How can a small helical protein cover a site where oily side chains lie next to charged and polar ones? That is the problem posed by an SCP2 domain-containing protein from Bacillales, here paired with a 69-residue minibinder. All structures and outcomes below are computed, and none has been confirmed by experiment.

Target sequence: MTAVKDIFQLIDSQLKEDPSRADGIVAVYQFNLSGADPGVYQVVLRPDAGFVVEGEQETADCTLSMDSDDFKKMVDGELNGTEAFMSGRLRIDGDMGLALRLQEVLAAYNSANQ

Starting binder: SEDILIRLLQAINGVMLFRLLIKMERRAEEGEESEEEREEREETIKAFKSQLEEQQRTIRKGLEKVKAQ

Here is the predicted structure of the unmutated complex.
Amino acid sequence: MTAVKDIFQLIDSQLKEDPSRADGIVAVYQFNLSGADPGVYQVVLRPDAGFVVEGEQETADCTLSMDSDDFKKMVDGELNGTEAFMSGRLRIDGDMGLALRLQEVLAAYNSANQ
Amino acid sequence: SEDILIRLLQAINGVMLFRLLIKMERRAEEGEESEEEREEREETIKAFKSQLEEQQRTIRKGLEKVKAQ
């Protein structure tokens, strides 16, 4: 499995290579990872820029907390996020309105990528 | 091309929508839901179902790829 730091470094490079990847999303997502590969990471999405920082650098709009091995499985599609939430393996706090705004952006992405 | 950020945001959004639905269902059961809130709840249910269907399609395509090799 890829190290957590490598996952976030890849996300950071993807955002820097193509900033439009996050177009329409303005939010700070925080990831509090525990266990074997612990760390705190933030994905910062702004109107004209996106990047990843290590640590709690900004106020987060959404904070996700889970074991690092479970996080890697979720990224790989081996662990369903909603199932993990129901079983207590994933904790999420944040702005409930963000979910509806994000859904609109993700729906547009899915249509454009057909 | 696989986009890790988009997959991650899709997973997070699914969890957030589910959590929102739980809260909305509780308000409906307690008799505190307005007509506008009921419409928002129905819209949120549609969004959640759509997100699950997209996840399921991605998983099925991945499984077909593995089995084909």
């Amino acid at each position: 499995m890829t190290a957590v730091k490598d996952i976030f470094q890849l996300i950071d490079s993807q955002l820097k290579e193509d900033p439009s990847r996050a177009d329409g999303i303005v939010a700070v997502y925080q990831f509090n990872l525990s266990g074997a590969d612990p760390g705190v990471y933030q994905v910062v999405l702004r109107p004209d820029a996106g990047f990843v920082v290590e640590g709690e650098q900004e106020t987060a709009d959404c904070t996700l907390s889970m074991d690092s091995d479970d996080f890697k499985k979720m990224v790989d599609g081996e662990l369903n996020g909603t199932e993990a939430f129901m079983s207590g393996r994933l904790r999420i706090d944040g702005d409930m309105g963000l979910a509806l705004r994000l859904q609109e952006v993700l729906a547009a992405y899915n249509s454009a990528n057909q | 091309s696989e986009d890790i950020l988009i997959r991650l945001l899709q997973a997070i959004n699914g969890v957030m929508l589910f959590r929102l639905l739980i809260k909305m269902e509780r308000r409906a059961e307690e008799g505190e839901e307005s007509e506008e809130e009921r419409e928002e709840r129905e819209e949120t249910i549609k969004a959640f179902k759509s997100q699950l269907e997209e996840q399921q399609r991605t998983i099925r395509k991945g499984l077909e790829k593995v089995k084909a090799q």

Each trial is made on, and compared with, the reference: the best design so far, initially the starting binder.

Q: Binder I12, in the first helix, rests against target Y29, F31 and L64. Does I to E at position 12 weaken or strengthen binding?

A: It greatly weakens predicted binding. The variant cannot be placed reliably on the target, probably because burying a carboxylate among these hydrophobic side chains is costly.

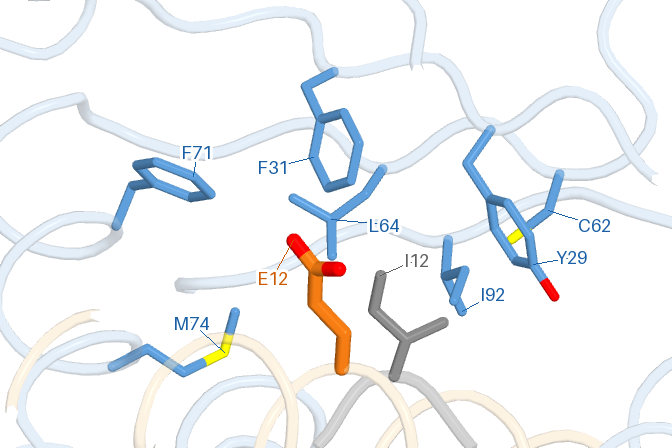
I to E at position 12, overlaid on the reference pose, with the old side chain gray, the new one orange and target residues, including Y29, F31 and L64, blue. Here and below, any dashes link polar atoms that lie close in one sampled model; a bond that most other predictions lack is treated as absent in the text.

Q: Neither binder L52, in a loop, nor T58, in the third helix, touches the target consistently. Is binding up, down or flat after L to P at position 52 and T to V at position 58?

A: Up, in the prediction, and both replacements enter the reference. P52 makes no lasting contact, while V58 lies against target N80, T82 and E83. That added packing may explain the gain, though this trial cannot separate the two replacements.

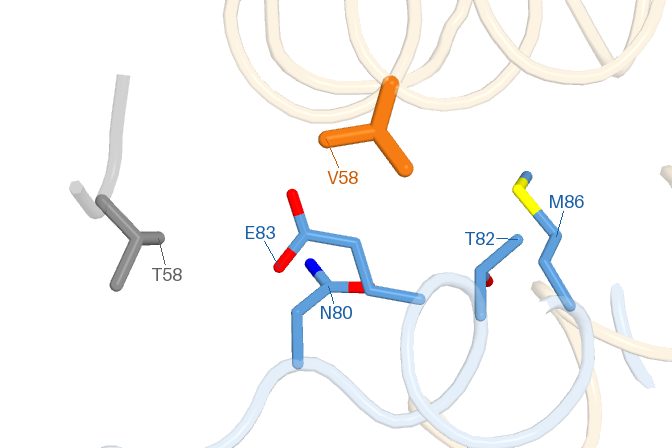
T to V at position 58 near target N80, T82, E83 and M86, with the old binder overlaid on the new pose.

Q: With binder V58 against target N80, T82 and E83, does V to K at position 58 make the binder stick better?

A: No, predicted binding is worse. Lysine makes a backbone hydrogen bond with target N80 but loses the valine's packing, suggesting that a long, charged side chain fits poorly.

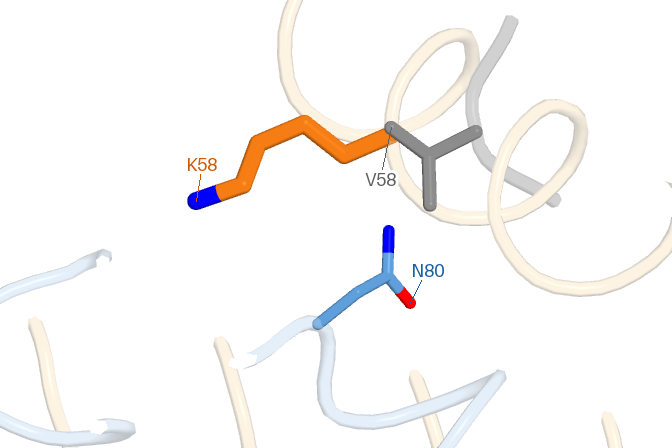
V to K at position 58 near target N80, with the old binder overlaid on the new pose.

Q: Binder E2, in a loop, only grazes target Q14. Will E to M at position 2 make binding worse?

A: No, it is predicted to be about equal, and the reference stands. Methionine also just brushes Q14, so this position probably contributes little.

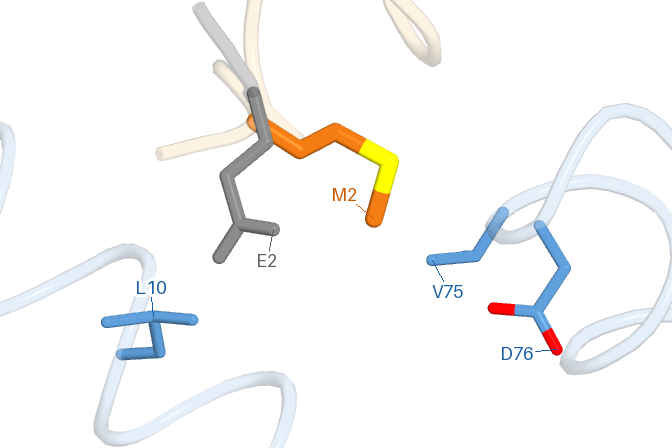
E to M at position 2, with target L10, V75 and D76.

Q: Binder I6, in the first helix, leans on target L106 and Y109. Does I to Y at position 6 give a tighter hold?

A: Seemingly not; the modelled grip stays similar, and I6 remains. Tyrosine keeps both contacts and reaches target R21, hydrogen bonding to its backbone. Binder D3 meanwhile loses its packing against R21, so gain and loss may cancel.

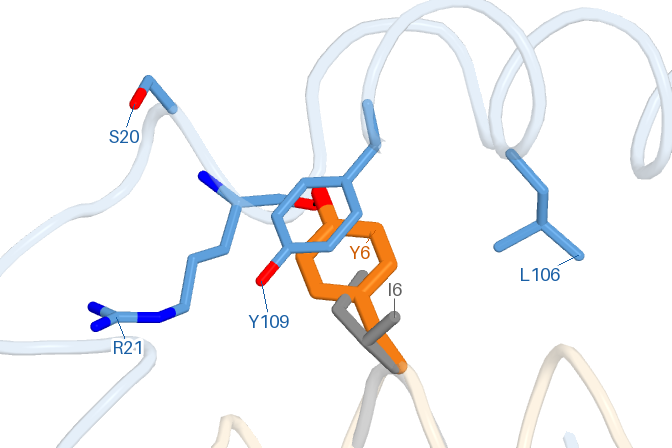
I to Y at position 6, with target R21, L106 and Y109.

Q: Binder A47, in the second helix, touches target Q103, while binder Q55, in the third, hydrogen bonds to target N80 and T82. Do A to L at position 47 and Q to M at position 55 weaken or strengthen binding?

A: They weaken predicted binding. L47 adds contact with target L100, but M55 has no stable partner, and binder S50 loses its hydrogen bond to target Q103. The lost polar bonds may outweigh the added packing, though neither replacement can be blamed alone.

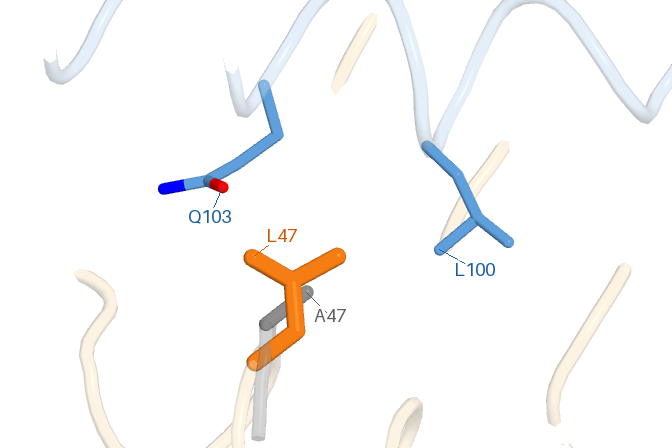
A to L at position 47, with target L100 and Q103.

Q: Binder S50, in the second helix, hydrogen bonds to target Q103, and binder I59, in the third, skims target T82 and M86. Is binding up, down or flat after S to G at position 50 and I to H at position 59?

A: Down, as computed. G50 bonds to Q103 through its backbone and H59 settles against T82, so the contacts offer no clear explanation. Glycine may destabilize the helix, but its effect is not isolated.

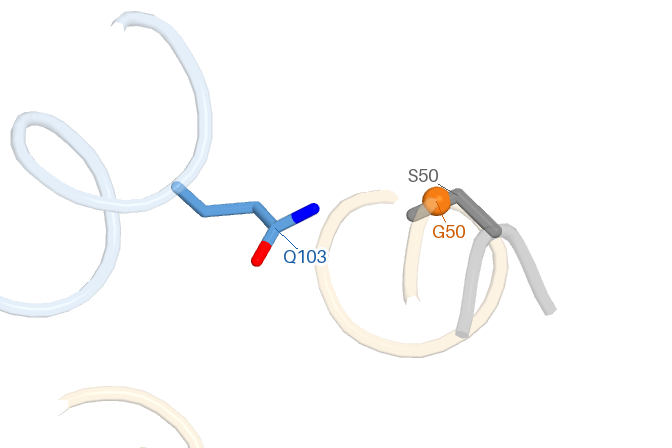
S to G at position 50, with target Q103.

Q: Binder D3, in a loop, forms a salt bridge with target R21 and a hydrogen bond with target Y109. Does D to E at position 3 make the binder stick better?

A: No, predicted binding stays roughly where it was, and D3 is kept. The longer glutamate loses both bonds and only grazes Y109, suggesting that they add little.

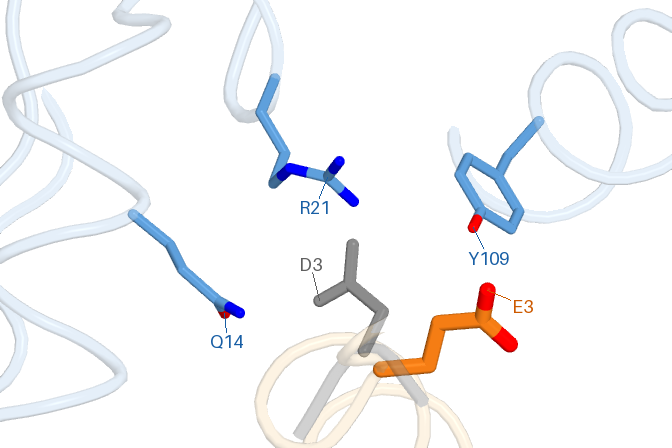
D to E at position 3, with target Q14, R21 and Y109.

Q: Binder V58 still meets target N80, T82 and E83. Is the variant with V to H at position 58 going to bind worse?

A: Yes, far worse in the prediction. Histidine touches N80 and E83 but loses T82, and binder S50 no longer bonds to target Q103. The larger, polar ring may shift how the binder sits.

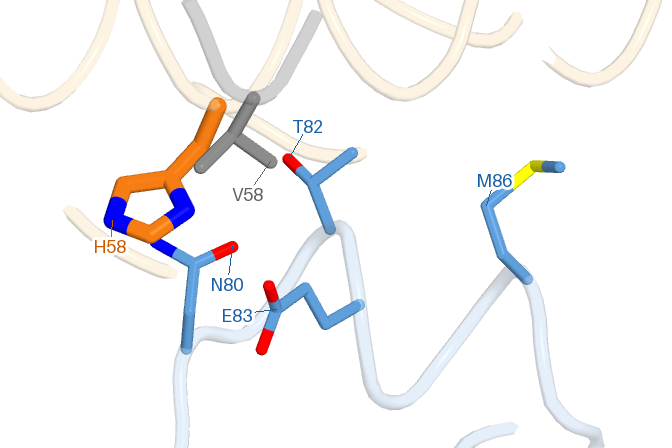
V to H at position 58, with target N80, T82, E83 and M86.

Q: In the reference, binder I12 contacts target Y29 and L64. Does I to T at position 12 give a tighter hold?

A: Seemingly yes; predicted binding improves, and T12 joins the reference. Threonine keeps both contacts, while binder N13 gains target A99 and binder V15 gains target G81. Branched like isoleucine but smaller, and without glutamate's charge, it may let the helix seat better.

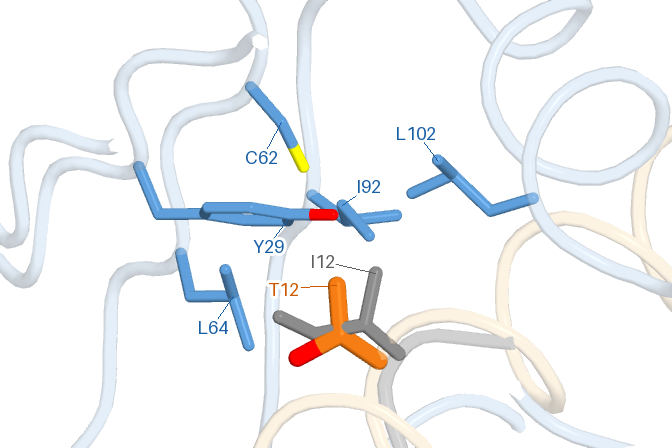
I to T at position 12, with target Y29, L64 and I92.

Q: Binder N13, in the first helix, touches target A99 and L106 and hydrogen bonds to the A99 backbone. Does N to Q at position 13 weaken or strengthen binding?

A: It strengthens predicted binding and is carried forward. Glutamine preserves those interactions and adds a hydrogen bond to target Q103. Its extra methylene probably helps the amide reach both partners.

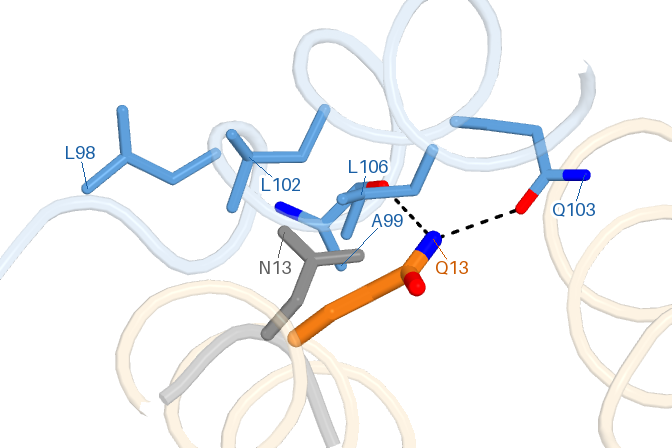
N to Q at position 13, with target A99, Q103 and L106.

Q: Binder G62, in the third helix, scarcely reaches target M86. Is binding up, down or flat after G to N at position 62?

A: Down, as modelled. Asparagine presses against target T82 and M86, while distant contacts rearrange, with binder I4 exchanging target I7 and V75 for L10. The added bulk may tilt the binder.

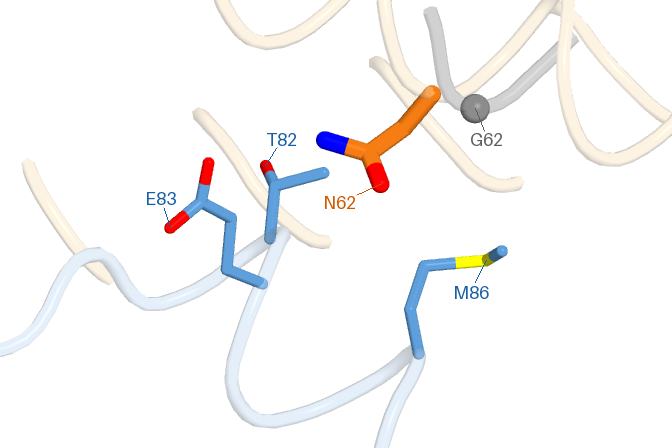
G to N at position 62, with target T82, E83 and M86.

Q: Binder V58 now nestles against target T82, E83 and M86. Does V to T at position 58, restoring the starting residue, make the binder stick better?

A: No, predicted binding is far worse. Threonine keeps T82 and E83 but loses M86. Because it swaps a methyl for a hydroxyl at nearly the same size, valine's nonpolar surface appears to matter.

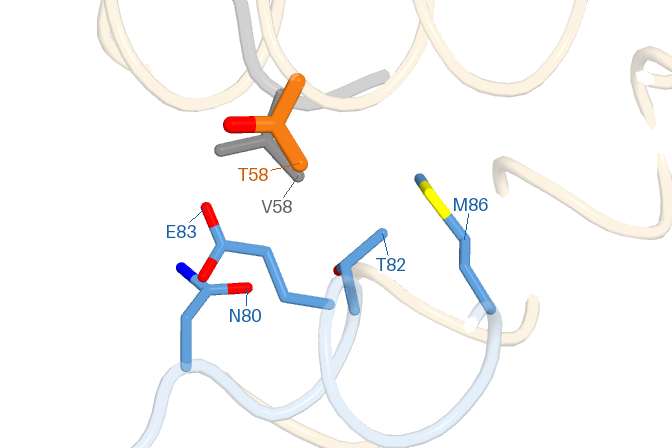
V to T at position 58, with target T82, E83 and M86.

Q: In the first helix, binder L5 touches target L15, and binder M16 lies along target I92, G94, D95, M96 and A99. Will L to F at position 5 with M to L at position 16 make binding worse?

A: Yes, it is predicted to be far worse. F5 reaches further, adding target residues including I11, V43 and L45, while L16 trades target G94, D95 and M96 for C62 and L98. Crowding by the ring or loss of methionine's flexible reach could be responsible.

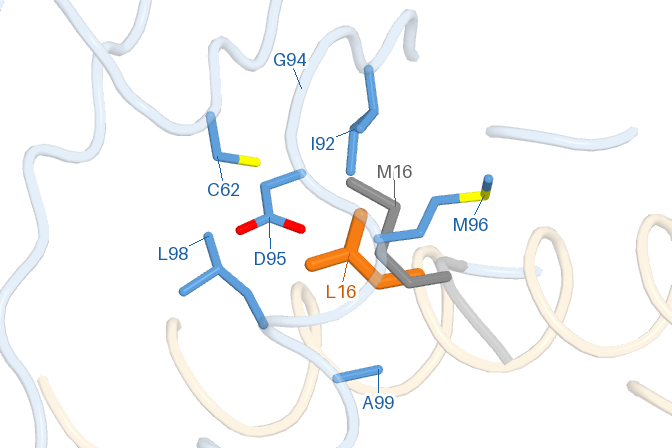
M to L at position 16, with target C62, I92, M96 and A99.

Q: Binder R7, in the first helix, touches target V75 and G77 and hydrogen bonds to the target backbone at V75 and D76. Does R to K at position 7 give a tighter hold?

A: Seemingly not; the computed grip stays similar, and R7 remains. Lysine keeps only the bond to V75, which may be enough here.

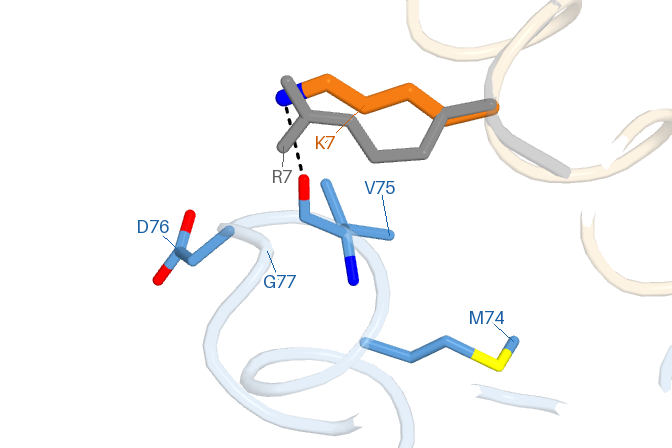
R to K at position 7, with target V75, D76 and G77.

Q: In the first helix, binder L17 meets target A99, and binder F18 meets target F85 and M86. Do L to H at position 17 and F to H at position 18 weaken or strengthen binding?

A: They sharply weaken predicted binding, and no dependable bound arrangement emerges. Polar histidines are probably poor partners for these nonpolar surfaces, though each one's share is unknown.

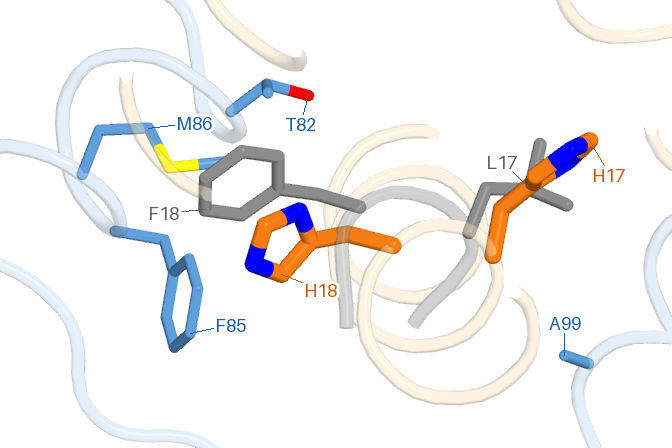
L to H at position 17 and F to H at position 18, with target F85, M86 and A99.

The best design carries T12, Q13, P52 and V58. Its interface is modelled with confidence, and it is predicted to bind far better than the starting binder.

Final binder: SEDILIRLLQATQGVMLFRLLIKMERRAEEGEESEEEREEREETIKAFKSQPEEQQRVIRKGLEKVKAQ

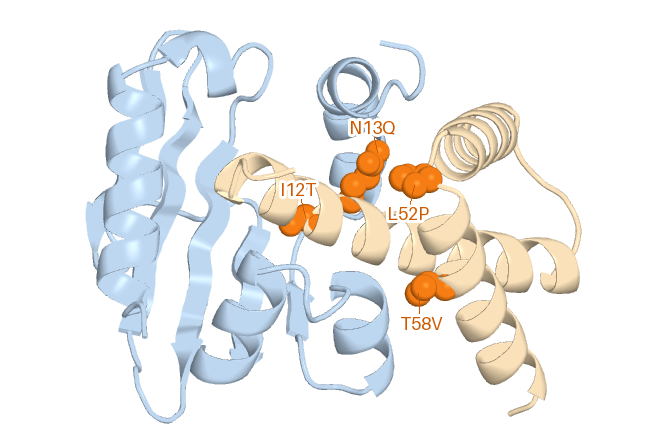
The final complex, with the target pale blue, the binder pale orange and side chains that differ from the start as orange spheres.

The predictions favor a binder whose first helix carries most of the interface, with hydrophobic side chains at positions 4 to 6, 8, 9, 15 to 18 and 20. Among these, they prefer a small, uncharged threonine at 12 and a glutamine at 13 that reaches target A99 and Q103. In the third helix, they favor compact, nonpolar valine at 58 against target T82, E83 and M86. Binder S50 and Q55 supply hydrogen bonds that seem worth keeping, though the evidence comes from paired replacements. Binder positions 2, 3, 6 and 7 tolerate the alternatives tried.

In the binder, the predictions argue against glutamate at 12, polar or charged side chains at 58, asparagine at 62, histidines at both 17 and 18, and F5 combined with L16.